Editing a minibinder against a Syntrophoarchaeum ribonucleoprotein binding domain

The binder covers a mostly helical surface of the pre-mRNA processing ribonucleoprotein, binding domain-containing protein from Syntrophoarchaeum. A helix near the start of the target sequence offers nonpolar side chains among charged ones, and a later helix presents a tyrosine. All structures and binding outcomes here are computed predictions, with nothing measured in an assay.

Target sequence, possibly one domain of the protein: MKKPDQKLRDTSIKLVKERLASMREDDEQLIEAVRTLEFLDEAINVFSLHIQDFNLSKGPEDVGKQLNLSLDELKNSRVKIVEFLNHETGRLVPNLTQLAGPLIAARLIFAAGGICNLAKMPSSRIQVLGAKKSLFKHLKKATPPPKYGIIFQHPLINTVPINKRGKIARILAGKLAIAVRVDYYSKGTKREDLLAELNRQLVRLGEKVLTDDTRDRPKDFEFSL

Starting minibinder, 93 residues: GDDDDDDEEEEEEIKKIVKKFIKALAKLIDLLIEYIENEGKGDNSELKKEIKEAYSEVKKLFIELIVKGYDVEEFEESYMLPQVFTDEIIGVN

Here is the predicted structure of the unmutated complex.
Amino acid sequence: MKKPDQKLRDTSIKLVKERLASMREDDEQLIEAVRTLEFLDEAINVFSLHIQDFNLSKGPEDVGKQLNLSLDELKNSRVKIVEFLNHETGRLVPNLTQLAGPLIAARLIFAAGGICNLAKMPSSRIQVLGAKKSLFKHLKKATPPPKYGIIFQHPLINTVPINKRGKIARILAGKLAIAVRVDYYSKGTKREDLLAELNRQLVRLGEKVLTDDTRDRPKDFEFSL
Amino acid sequence: GDDDDDDEEEEEEIKKIVKKFIKALAKLIDLLIEYIENEGKGDNSELKKEIKEAYSEVKKLFIELIVKGYDVEEFEESYMLPQVFTDEIIGVN
């Protein structure tokens, strides 16, 4: 018969393994959904450009109508993926999502290869996570531009002058690192003090605070395009 | 702001939280061992209440360390093992 302290340890190790396996399934669904979103964004862009060329070339009207219907179906599929990502990030990483918004949170998880991996990253890695390497043609220039990670898509950063972005990005990355670690080590408990602390630091810089309007991507900007 | 020179004071506060965390964790582990020893030996509702209170204190202190930027990696296993066992006890629904 096992002693009580050995039974505690053995049972706890078994439960940790089961919890990690369940988390891996959630990660795989999120990662695949982000991959699909990126595929749909590229497909929608290519389709839109091709339809534009088709219309300029005075292509047959009935074929053009069918191409537009296909584009609408791709956009509808994108809406479904975004709805899934909004729901799952709120469920799995409520604190990360509170600060980053659902799409940036999902893309950070994708780029890290999972929630556990993201939670164990230092903030300096999160700041540059998902930065694209220069293409071959770009490497022939004297100096490549500074890397722009996924978090630079955040409204707190993309709405300010370039000279302010670095300091705000470091602060945001620091708070995102804490938020995802809280999510990883606690079972989905949303903490308002994390948002309050980010906003306190933004006020000290004389910057706008994160609110529901600034946390969600502005739909007006998306429609303007 | 300009009072960022109080880094030594913040480090002392973190050390106090670490000491409280280790003490709270030891208490939780002792209660969990007692739970296993008394499993099936009558009413353990008071013991479960003590476990829930100790669990809440351990979680509070661990998350407080995370929020203050402390690297909790050295405590990850020590935190996770008793926490998942406790979750099984109090989260059976």

Binder helix 1 lies against target Pro4, Asp5, Lys7 and Leu8, while helix 2 covers the region around target Tyr185. Helix 3 spans both areas, touching that tyrosine and following the target from Leu8 to Arg19. Every edit is to the binder, and each trial is made from and compared with the working design, the best so far.

Trial 1 changes Ile36 to Phe, Glu37 to Leu and Val67 to Phe, and is disfavored by the calculation. Beforehand, Ile36 rests on target Pro4, Lys7 and Leu8, Glu37 on target Pro4, and Val67 on target Leu194. The edited binder cannot be placed reliably, so its contacts are unknown. The aromatic rings may crowd sites that held smaller side chains, but no single edit can be blamed.

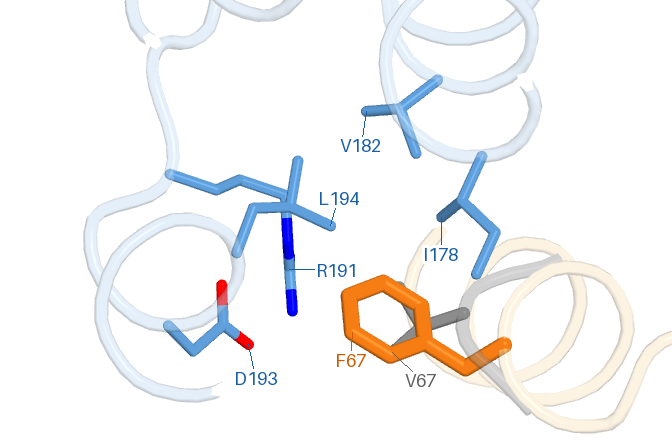
Binder Val67 to Phe, with the old side chain gray, the new one orange, and target residues including Ile178 and Leu194 blue. In every panel, a dashed line is a polar contact in that particular model; the description keeps to bonds found in a majority of the models.

Trial 2 combines Ile66 to Tyr, Glu76 to Asp and Glu77 to Asp, for a large predicted loss. Ile66 in helix 2 lies against target Arg181 and Tyr185. In helix 3, Glu76 forms a salt bridge with target Lys120 and a hydrogen bond to target Tyr185, while Glu77 pairs with target Arg9. No dependable complex emerges afterward. Aspartate's shorter reach and tyrosine's bulk are both possible causes.

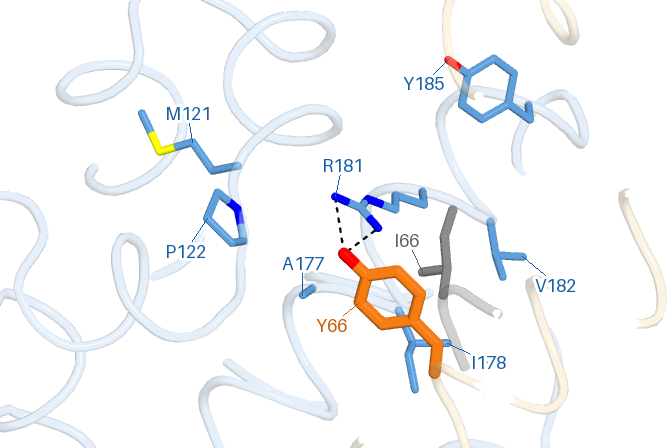
Binder Ile66 to Tyr, with target Ile178, Arg181, Val182 and Tyr185.

Trial 3, Glu37 to Lys with Met80 to Tyr and Asp87 to Ser, is predicted to weaken binding. The edits reverse a charge beside target Pro4, replace a flexible side chain on target Tyr185 with a rigid ring, and remove the acid paired with target Arg19. Any of these could matter, and the new arrangement is too uncertain to say which.

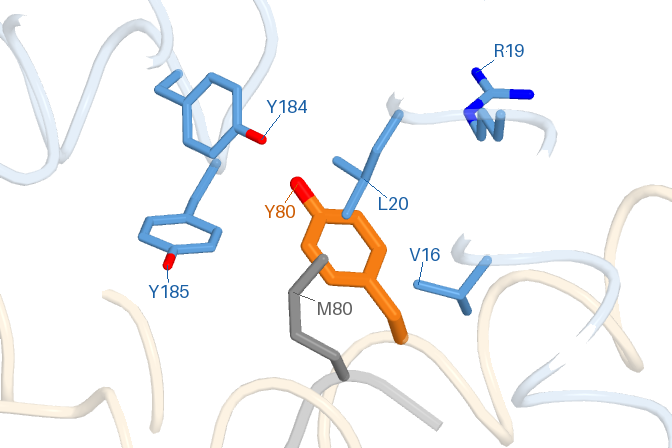
Binder Met80 to Tyr, with target Val16, Arg19, Tyr184 and Tyr185.

Trial 4 changes only Val72 to Lys, which the calculation strongly disfavors. This valine sits in the loop before helix 3 and just grazes target Tyr185, yet with lysine the binder has no convincing placement. Perhaps a long, positive side chain fits poorly near that ring and target Arg181, or disturbs the loop itself.

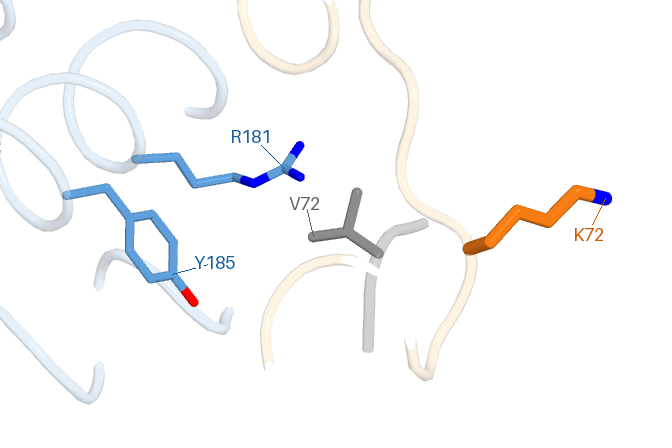
Binder Val72 to Lys, with target Arg181 and Tyr185.

Trial 5, Glu73 to Ser, leaves predicted binding about the same. Neither side chain keeps a lasting contact with the target from this helix 3 position, which may be why the charge is dispensable. The starting sequence remains the working design.

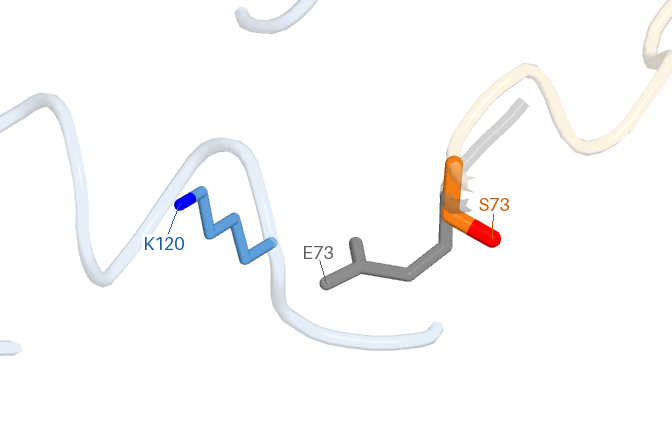
Binder Glu73 to Ser, with target Lys120.

Trial 6 brings together Ile36 to Val, Ser56 to Ala and Glu88 to Lys, for a predicted gain. Valine, one carbon smaller, still covers target Pro4, Lys7 and Leu8. Lys88 leans on target Leu15 as the glutamate does, and position 56 stays clear of the target. Elsewhere, binder Gln83 gains a hydrogen bond to the backbone of target Tyr185. Alanine may steady helix 2, but the credit cannot be divided. All three edits enter the working design.

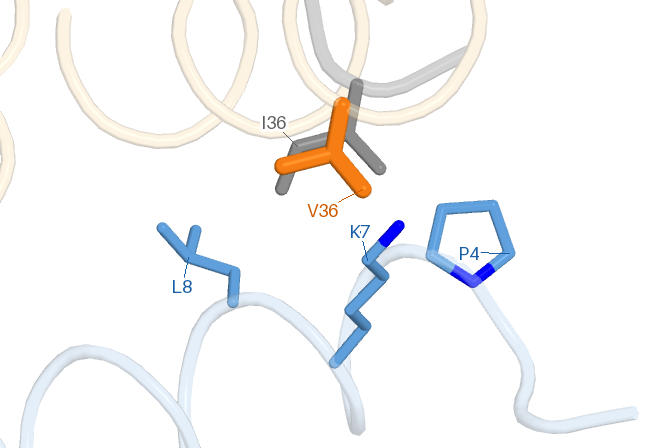
Binder Ile36 to Val, with target Pro4, Lys7 and Leu8.

Trial 7 changes Leu32 to Gln and is predicted to strengthen binding. Both side chains reach from helix 1 to target Leu8. Along helix 3, Met80 picks up target Val16, while Leu81 loses its backbone hydrogen bond to target Ser12. Glutamine may lay its carbon stem on the target leucine and leave its amide in water, though the contacts do not clearly explain the gain. Gln32 is carried forward.

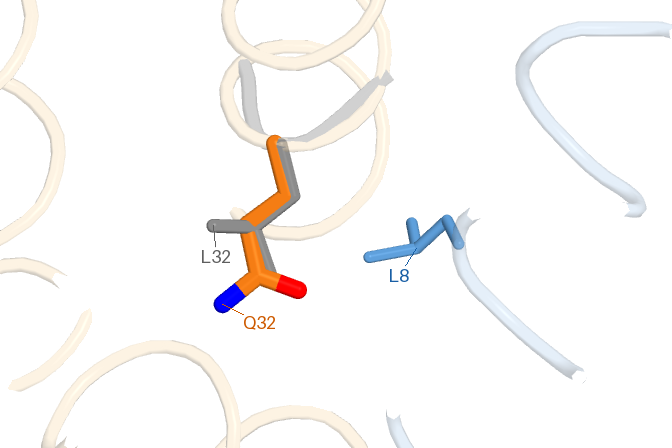
Binder Leu32 to Gln, with target Leu8.

Trial 8 changes Ile29 to Asp, Val36 to Asp and Val84 to Leu. The predicted loss is large. In the working design, Ile29 brushes target Leu8, Val36 rests on it, and Val84 nestles among target Ser12, Leu15, Val16 and Arg19. The variant gives no trustworthy complex. Two acids near a leucine could be costly to shield from water, and the site around binder position 84 may lack room for a larger residue.

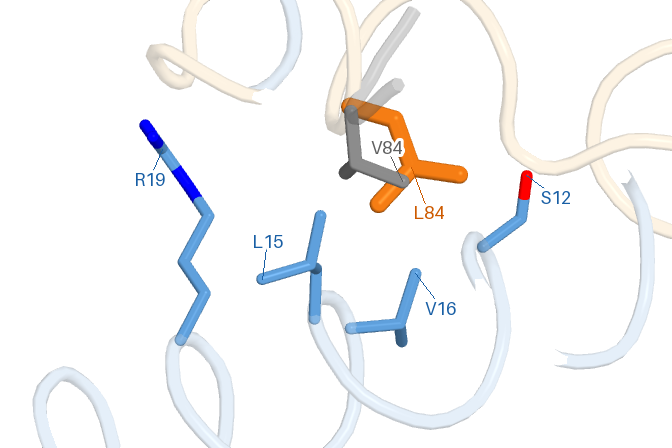
Binder Val84 to Leu, with target Ser12, Leu15, Val16 and Arg19.

Trial 9, Glu73 to Met, is about neutral in the calculation. Unlike glutamate, methionine settles against target Lys120, and binder Ile63 also makes contact with target Tyr185. Added contact need not improve a design: with serine similarly tolerated, position 73 appears peripheral. The edit is not kept.

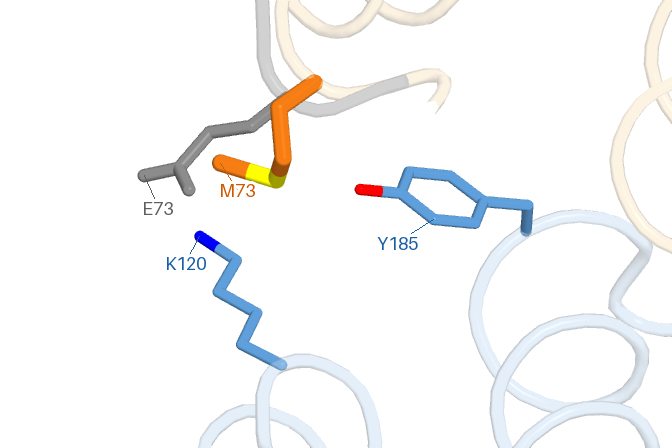
Binder Glu73 to Met, with target Lys120 and Tyr185.

Trial 10 changes Gln32 to Asn and is predicted to weaken binding greatly. Asparagine still touches target Leu8, but binder Asn93 loses its backbone hydrogen bond to target Lys187. The local contact does not explain so large an effect. Asparagine is a poorer helix former than either glutamine or leucine, so a less stable helix 1 is one possibility.

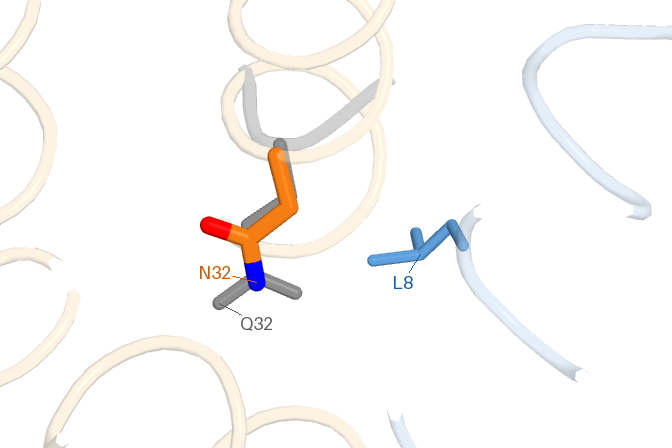
Binder Gln32 to Asn, with target Leu8.

Trial 11, Ile33 to Lys, brings no appreciable predicted change. Lysine preserves the isoleucine's contact with target Asp5 and adds a salt bridge to it. An ion pair often repays little more than the cost of taking its charges out of water, which may be the case here. Ile33 stays.

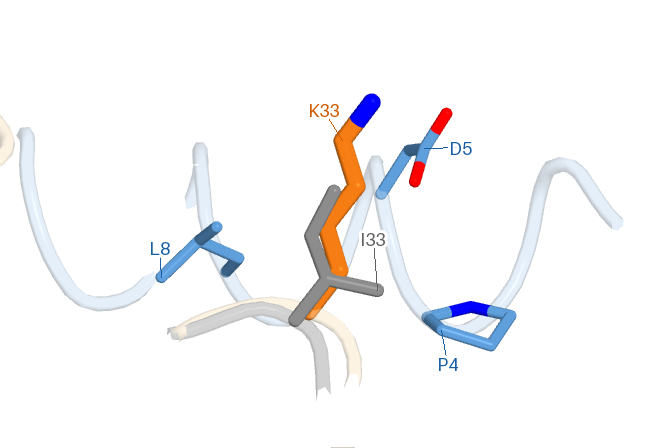
Binder Ile33 to Lys, with target Pro4, Asp5 and Leu8.

Trial 12 combines Lys59 to Gly, Glu76 to Ala and Leu81 to Glu, and is heavily disfavored by the calculation. Position 59 loses target Ser186. Ala76 still touches target Tyr185 but cannot hydrogen bond to it or pair with target Lys120. Position 81 keeps target Ser12 and trades target Ile13 for a salt bridge with target Arg9. The binder shifts, gaining some helix 2 contacts while Met80, Gln83 and Val84 in helix 3 lose others. Together the edits seem to unseat helix 3.

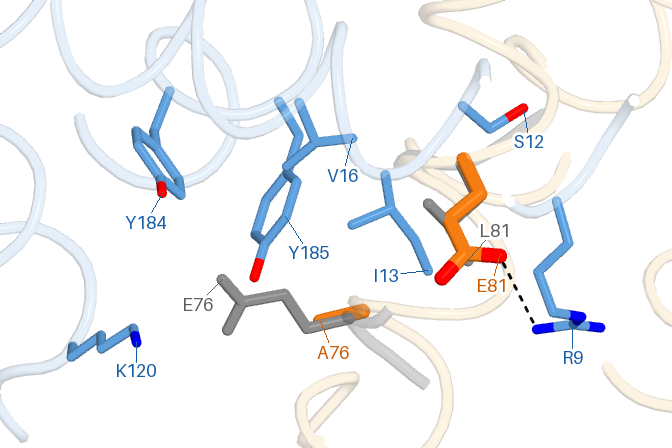
Binder Leu81 to Glu and Glu76 to Ala, with target Arg9, Ile13, Lys120 and Tyr185.

Trial 13 changes Ile66 to Val, Glu77 to Val and Phe85 to Tyr, and predicted binding holds roughly level. Val66 keeps target Arg181 and Tyr185 and adds target Val182, while Tyr85 retains target Leu8 and Thr11. The salt bridge to target Arg9 disappears, as does the hydrogen bond from binder Glu76 to target Tyr185. New helix 2 contacts, including a hydrogen bond from Lys59 to target Thr189, may compensate, or the lost bonds may be worth little. None of the edits is adopted.

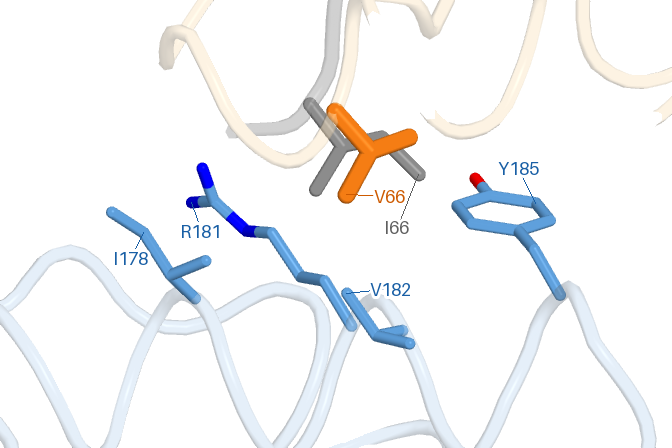
Binder Ile66 to Val, with target Ile178, Arg181, Val182 and Tyr185.

Trial 14, Val67 to Lys with Gln83 to Asn and Phe85 to Trp, gives a steep predicted loss. Val67 only skims target Ile178 and Leu194, whereas lysine pairs with target Asp193. The shorter Asn83 keeps the hydrogen bond to the backbone of target Tyr185 but drops the one to target Arg19. Trp85 stays on target Leu8 and Thr11. Despite gains elsewhere, binder Met80, Val84 and Asn93 lose their links to target Val16, Ser12 and Lys187, respectively. A bigger ring or a shorter amide might loosen helix 3, but neither is tested alone.

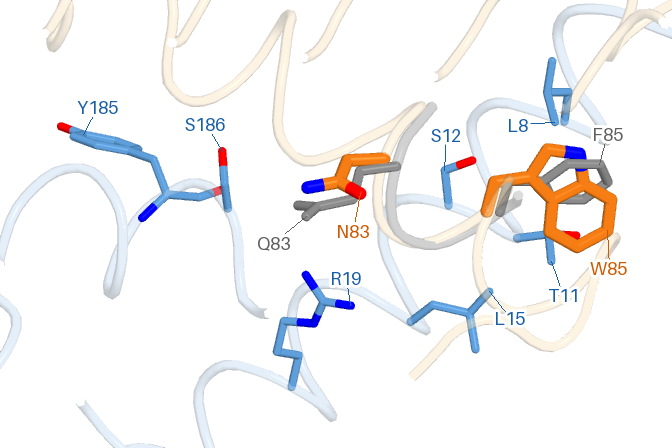
Binder Phe85 to Trp and Gln83 to Asn, with target Leu8, Thr11, Arg19 and Tyr185.

Trial 15 changes Val36 to Glu, and the calculation sharply disfavors it. Glutamate touches target Lys7 without forming a salt bridge and gives up target Pro4 and Leu8. Binder Met80 also leaves target Val16. This single edit suggests that the patch needs nonpolar cover more than a partner for its lysine, consistent with the loss in trial 8, which includes aspartate here.

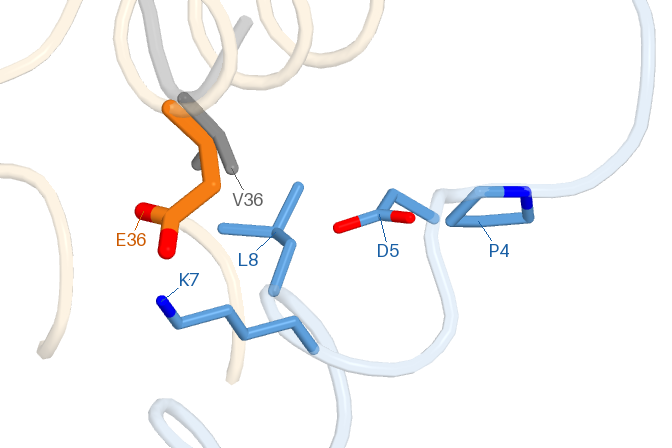
Binder Val36 to Glu, with target Pro4, Asp5, Lys7 and Leu8.

Trial 16, Ile33 to Leu, makes little difference to predicted binding. Leucine keeps target Asp5 and also reaches target Leu8. Since isoleucine, lysine and leucine fare alike, a stretch of hydrocarbon may be all this position needs. The working design is unchanged.

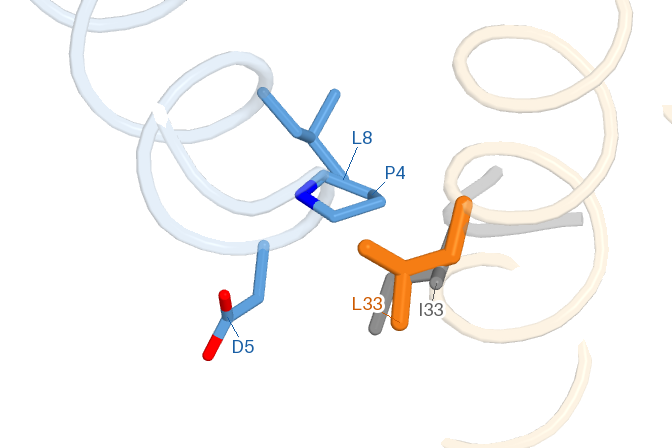
Binder Ile33 to Leu, with target Pro4, Asp5 and Leu8.

Trial 17 combines Glu39 to Phe, Glu76 to Asp and Leu81 to Tyr, and is predicted to weaken binding. Loop position 39 loses its faint contact with target Lys7. Asp76 preserves the glutamate's interactions with target Lys120 and Tyr185, and Tyr81 holds target Ser12 and Ile13 while adding target Val16. These contacts leave the loss unexplained, and they caution against blaming the reach of Asp76 for trial 2.

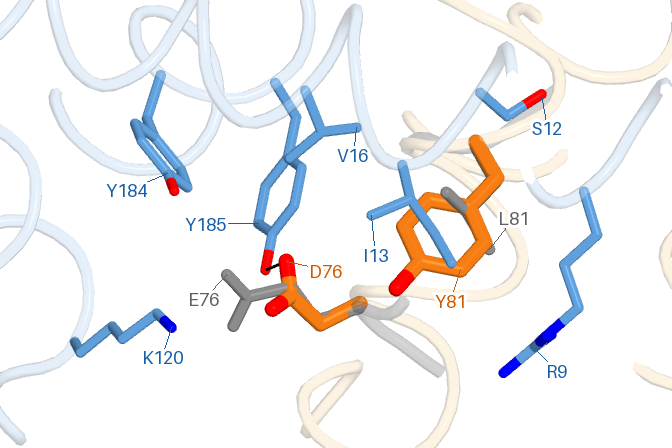
Binder Glu76 to Asp and Leu81 to Tyr, with target Ser12, Ile13, Val16, Lys120 and Tyr185.

The best design overall comes from trial 7 and carries Leu32 to Gln, Ile36 to Val, Ser56 to Ala and Glu88 to Lys. The calculation favors it over the start by a wide margin and models its interface with confidence.

Final sequence: GDDDDDDEEEEEEIKKIVKKFIKALAKLIDLQIEYVENEGKGDNSELKKEIKEAYAEVKKLFIELIVKGYDVEEFEESYMLPQVFTDKIIGVN

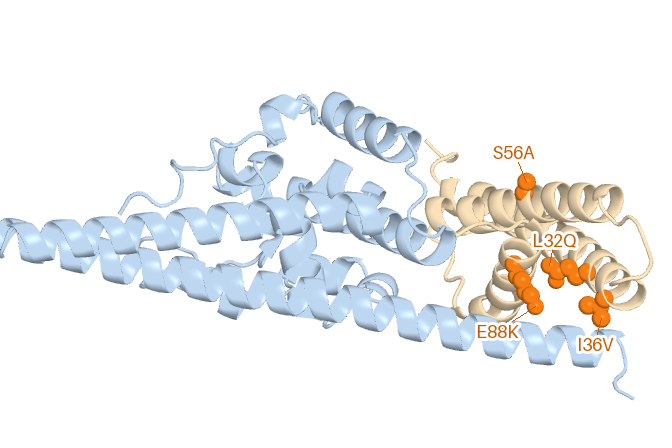
The final complex, with the target pale blue, the binder pale orange, and side chains that differ from the start as orange spheres.

Against this target, the predictions favor a compact nonpolar residue at binder position 36, covering target Pro4 and Leu8, and glutamine over leucine or asparagine at position 32. The favored design surrounds target Tyr185 with binder Phe62, Ile66, Val72, Tyr79 and Met80, and lays nonpolar Leu81, Val84 and Phe85 along the target's first helix. Its polar links include binder Glu76 to target Lys120, and binder Gln83 and Asp87 to target Arg19. Apart from Val72, support for these residues beyond helix 1 rests on modelled contacts or grouped edits.

Binder positions 33 and 73 tolerate variety, with no predicted reward for extra contacts. The clearest things to avoid are glutamate at 36, lysine at 72 and asparagine at 32. More tentatively, the predictions favor keeping the side chains at 66, 67, 80, 81 and 84 from growing bulkier, and a ring no larger than tyrosine's at 85.